This target is a cytotoxin of the colicin E3/pyocin S6 family from Enterobacterales, and the sequence shown may be one domain of it. Colicin E3 itself kills bacteria by cutting their ribosomal RNA. The binder is a 76-residue minibinder whose contacts come mostly from its second and third helices.

Target sequence: MLRLKKAEEEKKRQGVKDKGHDYHPAPKTEEIKGLGELKPGKDKTPKQGGAGTRKRWLGDKGRKIYEWDYQHGEIEGYRASDGQHLGAFDPKTGKQLKPADPKRNIKKYL
Starting binder sequence: GFEELIRALQAYAERPDASVEDFFDRYLDIRRRVLIALDRAERNYQQAGSAASQARYRRYIDRLDRIMERFWDATQ

In silico complex, binder last:
């Protein structure tokens, strides 16, 4: 049980490559240690490729929406009031990995 | 104002026909309205041309922040 759990967590952090595809399963909320207190959000943003919606959390006392990036294994941050992109963040450390992109938003999915 | 919306939500929660899902939907709607007001107030604070206006917006922002904190704590 514990060894199997650790192996699954390691695959999530490092990603799983098969035939050139990158896929990083979404972490459980408690595995995201770098962004302070998080609570579950209501998943609304469609996944790339059409099946289902992206895993979502609320953070910064509700001021931010975080969504999982399955391709890169990163947390995408958005301002909850207007959906503007704030950057990509490392779930373990909270380090900003990519800058805010002013052309990206989740306004349609707030 | 928002205090009235919060009181209405609390009254809903005490109804015998209240549902957890409907309560949560109502809560999220009020929360989003507060967030929009907060974002607008923060923009106005940054653009204010006088110390009196800045102080007024700061007080309003602080009040909205306290509402958000109460919502955050209540959803545990």
């Amino acid at each position: 049980m514990l060894r199997l759990k650790k192996a699954e967590e390691e695959k999530k952090r490092q990603g799983v490559k098969d035939k050139g595809h990158d896929y990083h399963p979404a972490p459980k909320t408690e595995e995201i240690k770098g962004l302070g207190e998080l609570k579950p959000g209501k998943d609304k943003t469609p996944k790339q490729g059409g099946a289902g919606t992206r895993k979502r959390w609320l953070g910064d006392k509700g001021r931010k929406i975080y969504e999982w990036d399955y391709q890169h294994g990163e947390i995408e941050g958005y301002r909850a009031s207007d959906g503007q992109h704030l950057g990509a963040f490392d779930p373990k450390t909270g380090k900003q990995l990519k800058p805010a992109d002013p052309k990206r938003n989740i306004k349609k999915y707030l | 104002g928002f205090e009235e919306l919060i009181r209405a939500l609390q009254a809903y929660a005490e109804r015998p026909d209240a549902s957890v899902e409907d309560f949560f939907d109502r809560y999220l709607d009020i929360r989003r309205r507060v967030l929009i007001a907060l974002d607008r107030a923060e923009r106005n604070y940054q653009q204010a041309g006088s110390a009196a206006s800045q102080a007024r917006y700061r007080r309003y922002i602080d009040r909205l922040d306290r509402i958000m904190e109460r919502f955050w704590d209540a959803t545990q």

The site on the target combines strand residues L58, G59 and R63 with loop residues E37, K39, P40, G41, K42, K44, K61, G62, A80, S81 and L110. It is rich in positive charge, with one acid (E37), several small residues and a few greasy patches. A binder can therefore offer acids to the lysines and arginines, and nonpolar surface to the leucines and to the long carbon chains of the lysines.

Every effect described below rests on how a structure prediction model judged the interface; structures and outcomes alike were computed, not measured. Each candidate was compared with the running best, which at first was the starting design.

### Candidate 1: positions 72 and 76

This candidate carried two mutations, W to E at position 72 and Q to N at position 76. W72, on helix 3, hydrogen-bonded to target E37, lay against E37, K39, L58, G59, K61 and G62, and made a backbone hydrogen bond to K39. Q76, in the final loop, only grazed K39. The pair was predicted to destabilize the complex severely, and the running best stayed. No reliable placement emerged for either new residue. A likely reason is that glutamate lacks the broad aromatic surface of tryptophan, though the pair was not tested apart.

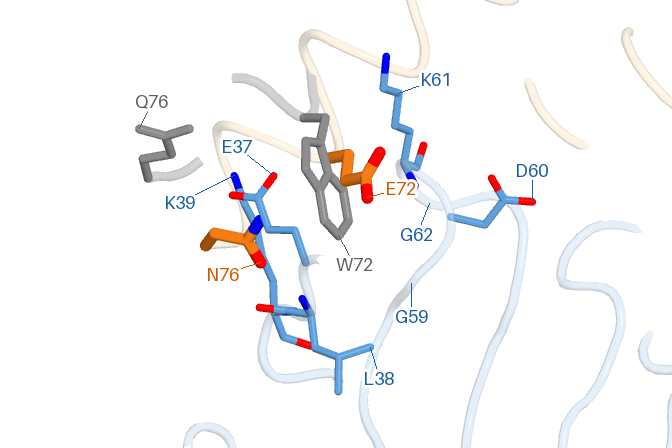
W72E and Q76N, old side chains gray and new ones orange, laid onto the earlier pose beside target residues (blue) including E37, K39, K61 and G62. These views use one predicted model apiece and draw its polar contacts as dashes; some don't hold up in repeat predictions, and the text doesn't count them.

### Candidate 2: position 27

The mutation was Y to I at position 27, on helix 2, where the tyrosine had no lasting contact with the target. Predicted affinity was essentially unchanged, so the starting design remained the running best. I27 made no steady contact either. Nearby, F24 lost its packing on K42 and R31 its packing on L58, yet the overall prediction hardly moved.

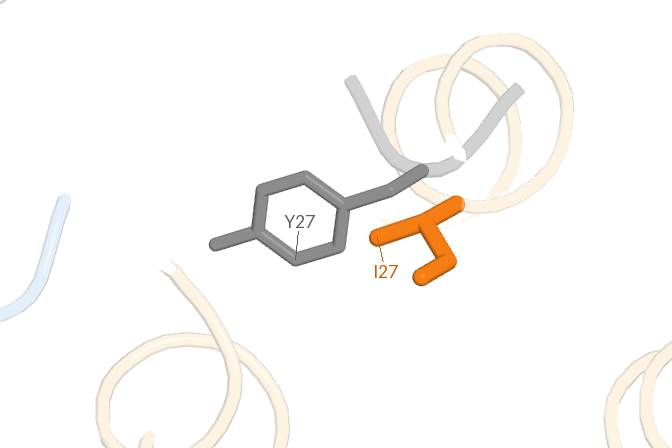
Y27I, with no target residue close enough to be drawn.

### Candidate 3: position 73

Here D became E at position 73, on helix 3. D73 had made only a marginal contact with target K39. The modelled interface held level, and the mutation was not carried forward. E73 met K39 just as lightly. Both side chains are acidic and differ only modestly in length, which probably explains the small effect.

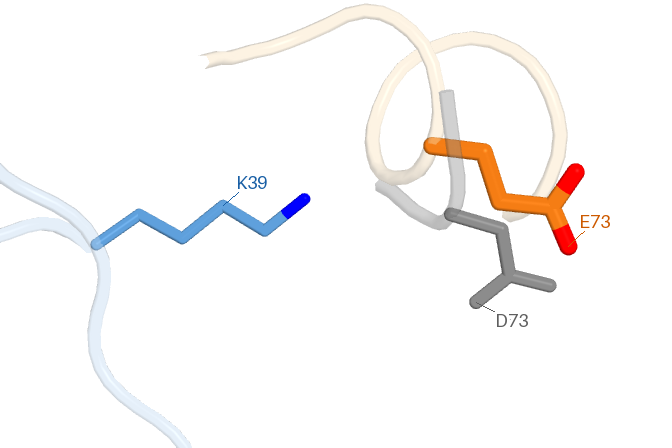
D73E beside target K39.

### Candidate 4: position 68

The mutation was M to W at position 68, on helix 3, where the methionine rested on target G62. The modelled interface deteriorated drastically, and the running best was kept. The model gave no dependable position for W68. Tryptophan is much bulkier than methionine, and the space beside G62 may not have accommodated it.

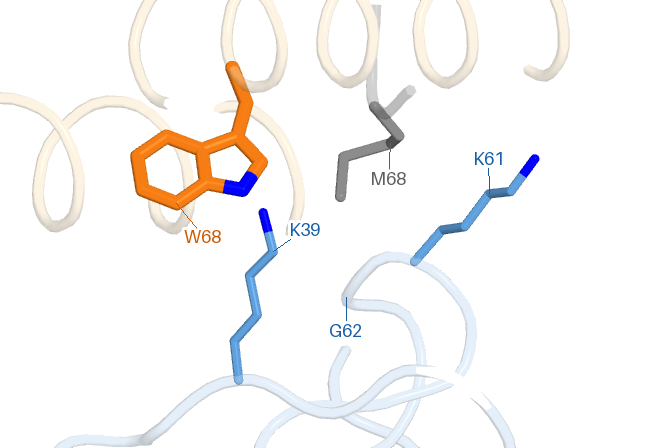
M68W laid onto the earlier pose, near target K39, K61 and G62.

### Candidate 5: positions 36 and 76

Two mutations came together: I to Y at position 36, on helix 2, and Q to H at position 76. I36 had brushed S81, and Q76 had brushed K39. Predicted affinity fell clearly, leaving the starting design in place. Neither new side chain could be placed with confidence. The added bulk of tyrosine at 36 is one possible cause, but the histidine cannot be ruled out.

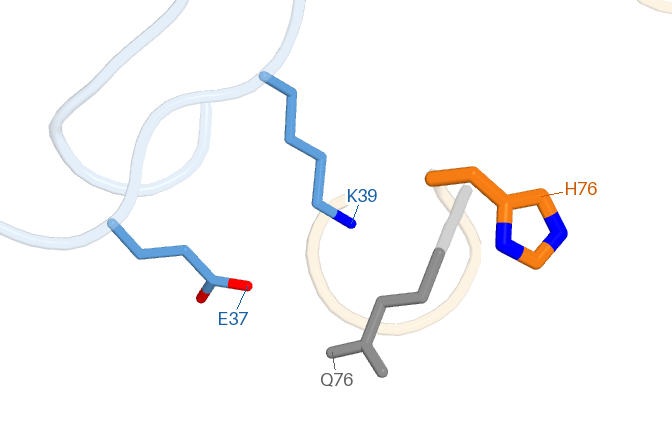
Q76H laid onto the earlier pose, near target E37 and K39.

### Candidate 6: positions 25 and 32

This candidate combined D to H at position 25 with R to Y at position 32, both on helix 2. D25 had formed a salt bridge with target K42, and R32 had packed on L110. The pair was predicted to leave stability about where it was, and it was set aside. H25 held no steady contact, and Y32 only skimmed S81. L28 also lost K42, and R31 lost L58. So many lost contacts would suggest a penalty, and the contacts do not explain why none appeared.

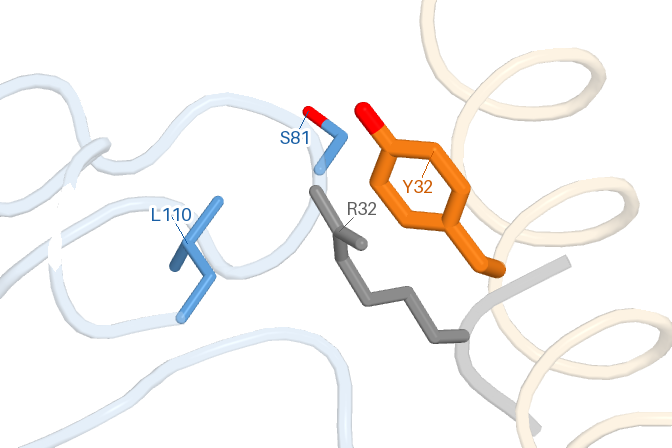
R32Y beside target S81 and L110.

### Candidate 7: position 31

R was changed to W at position 31, on helix 2, where the arginine had packed on target L58. The modelled interface neither improved nor deteriorated appreciably, so the running best did not change. W31 packed on K61 and G62 and hydrogen-bonded to the backbone of G62, while M68 shifted from G62 to R63. One set of contacts seems to have been exchanged for another of similar worth.

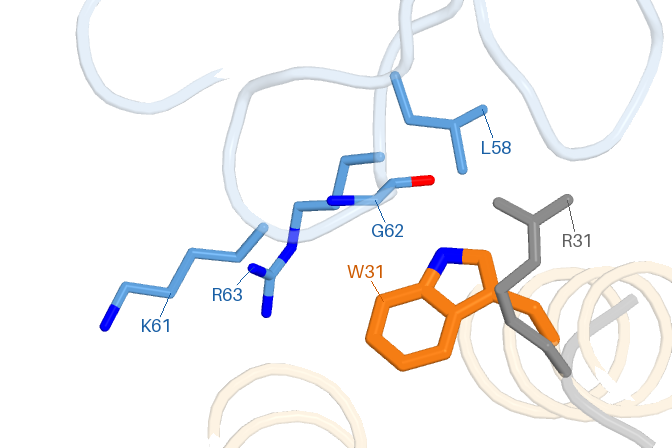
R31W beside target L58, K61, G62 and R63.

### Candidate 8: position 36

The mutation was I to T at position 36, this time alone. The isoleucine had only lightly touched target S81. Predicted affinity stayed about the same, and the starting design was retained. T36 touched S81 just as lightly. With so little contact at stake, exchanging a nonpolar side chain for a slightly polar one of moderate size probably mattered little.

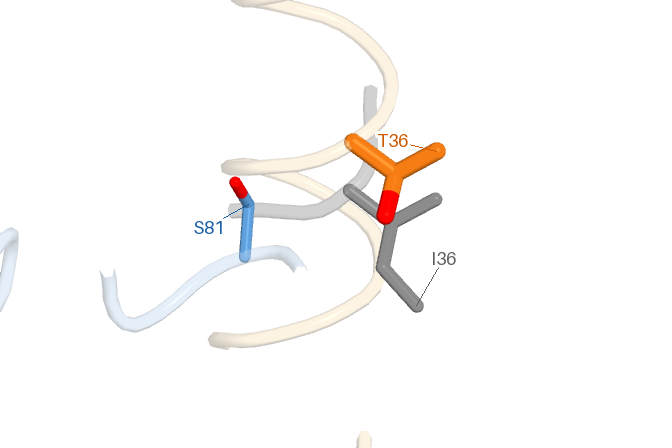
I36T beside target S81.

### Candidate 9: position 75

T was replaced by I at position 75, in the loop after helix 3. T75 had hydrogen-bonded to target K39. The mutation was predicted to stabilize the complex greatly, and this design became the running best. I75 packed on K39 instead of hydrogen-bonding to it. F24 gained packing on L58, while R31 moved from L58 to G62. Isoleucine's larger nonpolar surface probably suited the carbon chain of the lysine.

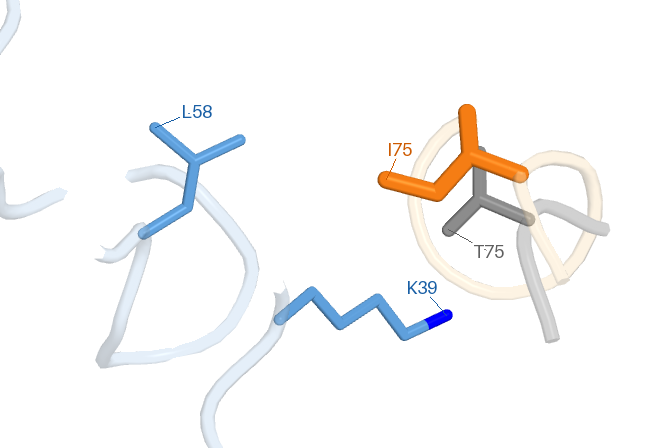
T75I beside target K39 and L58.

### Candidate 10: position 39

Built on the design with I75, this candidate changed D to G at position 39, on helix 2. D39 hydrogen-bonded to target S81 but also sat near D82, which carries the same charge. The modelled interface deteriorated clearly, and the running best stood. G39 had no steady contact. Having no side chain, glycine could not replace the bond to S81, a loss that apparently outweighed any relief from repulsion.

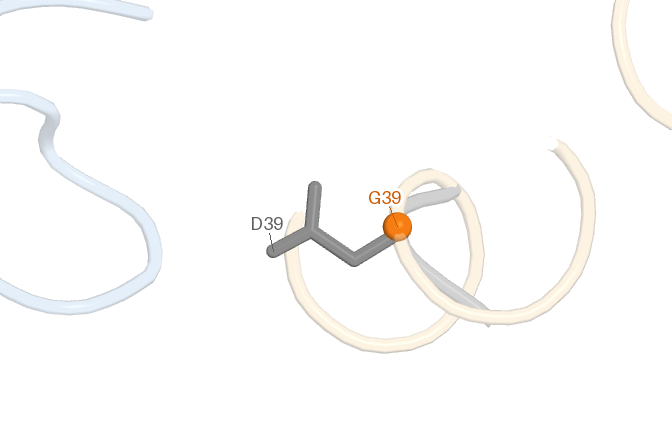
D39G, with the old binder laid onto the new pose and no target residue close enough to be drawn.

### Candidate 11: position 39

The same aspartate, with its hydrogen bond to S81 and its uneasy proximity to D82, was now changed from D to S. Again the complex was predicted to be plainly destabilized, and the mutation was dropped. S39 did little more than graze S81. Serine is polar but smaller and uncharged, and it seems to have been a poor substitute for the acid.

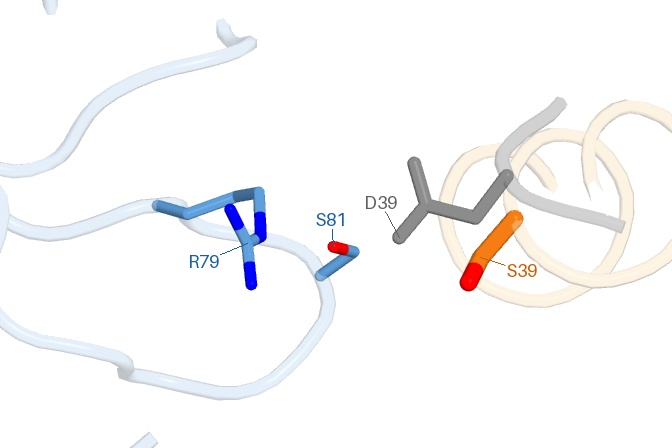
D39S beside target R79 and S81.

### Candidate 12: positions 69 and 72

Two helix 3 mutations were made together, E to W at position 69 and W to Y at position 72. E69 packed on target K61. W72 kept its broad contact with E37, K39, L58, G59, K61 and G62, along with its hydrogen bonds to E37 and, through its backbone, to K39. Predicted affinity collapsed, and neither mutation was kept. The new side chains had no trustworthy placement. The pair removed an acid beside a lysine and shrank the aromatic group at 72; which mattered more is unknown.

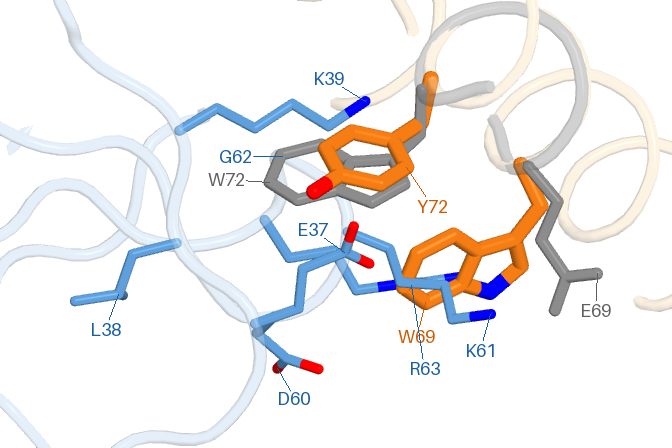
E69W and W72Y laid onto the earlier pose, near target residues including E37, K39, K61 and R63.

### Candidate 13: position 28

L was changed to Y at position 28, on helix 2, where the leucine packed on target K42. The modelled interface worsened profoundly, and the design with I75 remained the running best. Y28 found no steady contact. F24 lost G41 and L58, and R31 lost G62. The larger, more polar tyrosine probably fitted poorly here and disturbed its neighbours.

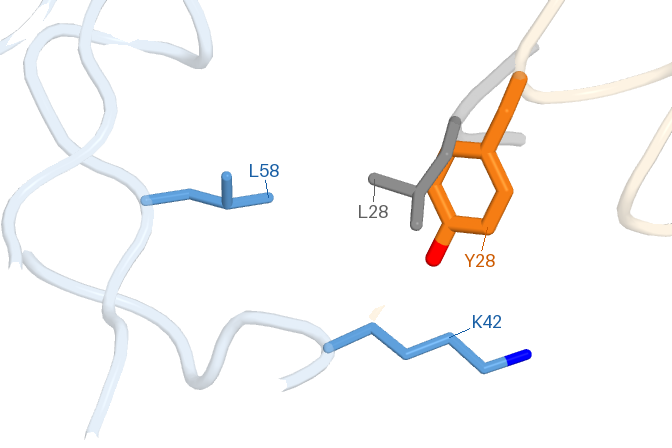
L28Y beside target K42 and L58.

### Candidate 14: position 68

The mutation was M to L at position 68, where the methionine packed on target G62. Predicted affinity rose clearly, and the design carrying both I75 and L68 became the running best. L68 packed on R63 rather than G62. The compact, nonpolar leucine may simply have fitted this spot better.

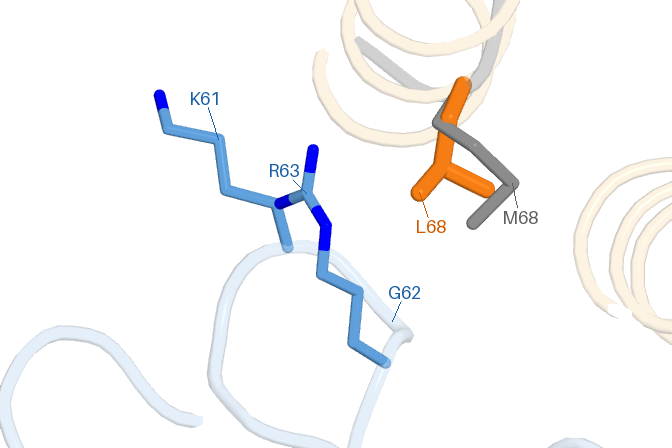
M68L beside target K61, G62 and R63.

### Candidate 15: position 27

Y to I at position 27 was tried again, now on the improved background, where Y27 lightly touched target L58 and G62. This time the complex was predicted to be destabilized, and the mutation was rejected. I27 had no steady contact, and F24 lost L58, although D25 gained packing on K42. The tyrosine's reach may have begun to count once it lay near the target.

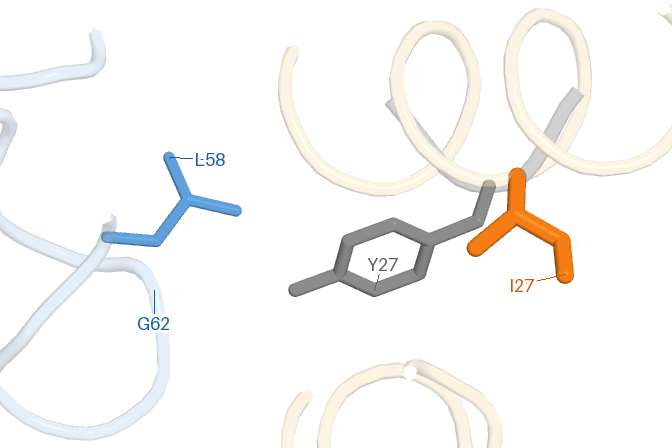
Y27I beside target L58 and G62.

### Candidate 16: position 36

I became V at position 36, where the isoleucine still only brushed target S81. The prediction barely shifted, and the running best was unchanged. V36 made the same slight contact. The two side chains are both nonpolar and close in size, so a small effect is unsurprising.

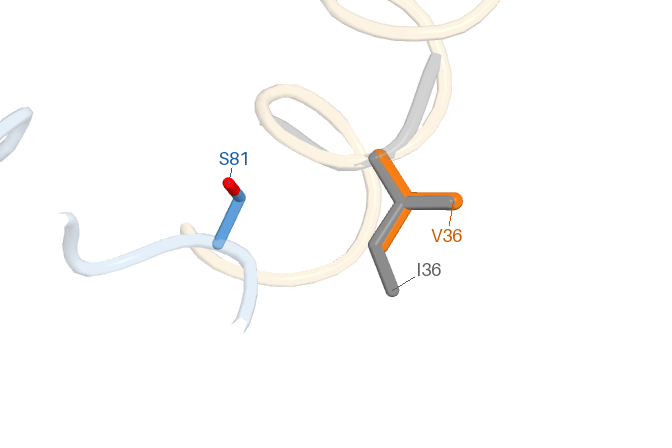
I36V beside target S81.

### Candidate 17: position 35

L was cut back to A at position 35, on helix 2. L35 packed on three target residues, R63, A80 and S81. The modelled interface suffered a heavy loss, and the leucine was kept. A35 reached only S81. New packing of L28 on L58 and of W72 on L38 did not compensate. Alanine probably offered too little nonpolar surface.

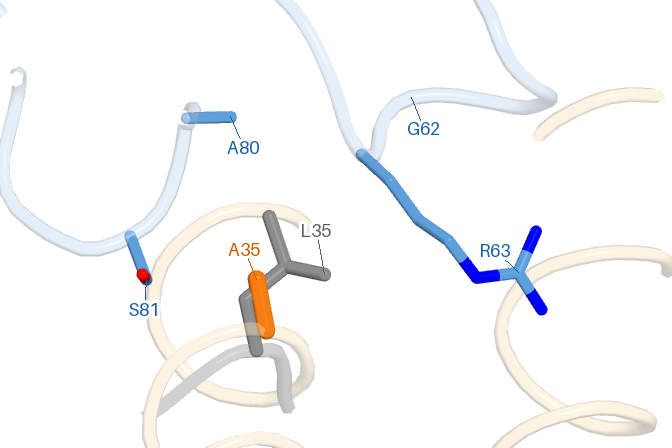
L35A beside target G62, R63, A80 and S81.

### Candidate 18: position 48

The mutation was A to S at position 48, in a loop with no steady target contact. It was predicted to destabilize the complex strongly, and the running best held. S48 could not be placed reliably. Since the alanine had not been touching the target, the contacts do not explain the size of this loss.

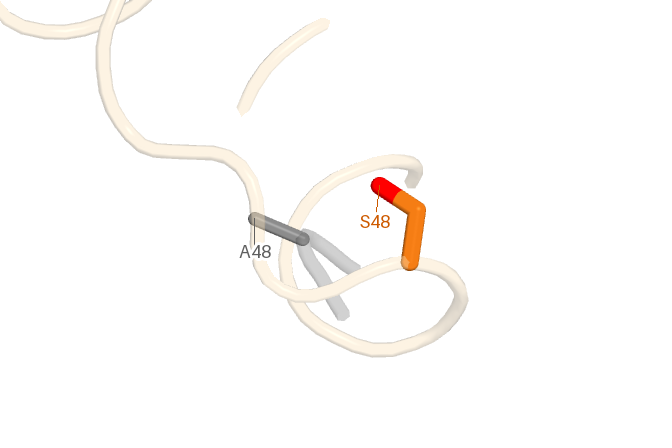
A48S laid onto the earlier pose, with no target residue close enough to be drawn.

### Candidate 19: positions 2 and 28

This candidate paired F to L at position 2, on helix 1, with L to I at position 28. F2 had no steady target contact, while L28 packed on K42. The pair was predicted to stabilize the complex clearly, and it became the running best. L2 still made no steady contact, whereas I28 packed on L58. R32 gained packing on S81, D39 no longer sat close to D82, and L68 lost R63. Nonpolar packing between I28 and L58 may have helped, but the share due to each mutation is unknown.

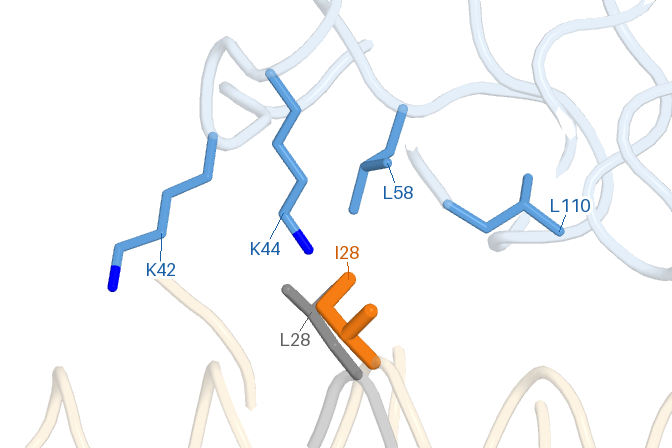
L28I beside target K42, K44, L58 and L110.

### The best design

The last candidate was the overall best, with a predicted interface far stronger than that of the starting design. It carries four mutations: F2L, L28I, M68L and T75I.

Final binder sequence: GLEELIRALQAYAERPDASVEDFFDRYIDIRRRVLIALDRAERNYQQAGSAASQARYRRYIDRLDRILERFWDAIQ

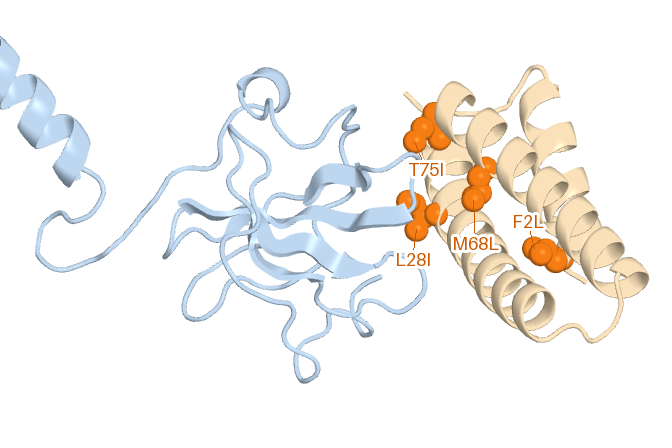
The whole final complex, target pale blue and binder pale orange, with side chains that differ from the start as orange spheres.

### What this target wants from a binder

The predictions favor a large aromatic at position 72, lying across E37, K39, L58, G59, K61 and G62. Both replacements there failed badly, though each came with a second mutation. They also favor a nonpolar side chain at 75 against K39, and a full-sized one at 35 to cover R63, A80 and S81.

Positions 28 and 68 seem to want compact nonpolar residues. Tyrosine at 28 and tryptophan at 68 were heavily penalized, while leucine at 68 helped. Isoleucine at 28 is promising but unproven alone.

Acids suit the positive surface. Aspartate at 39 outperformed glycine and serine, and glutamate at 69 pairs with K61, although its replacement was tested only in company. D65 pairs with R63 but was never varied. The salt bridge from D25 to K42 looks less critical, since a double mutation that removed it cost little.

Position 36 tolerates threonine or valine. Position 27 depends on its surroundings, with tyrosine the safer choice in the improved design. What to avoid is excess bulk at 28 and 68, trimming at 35, and the assumption that a residue far from the target, such as A48, is free to change.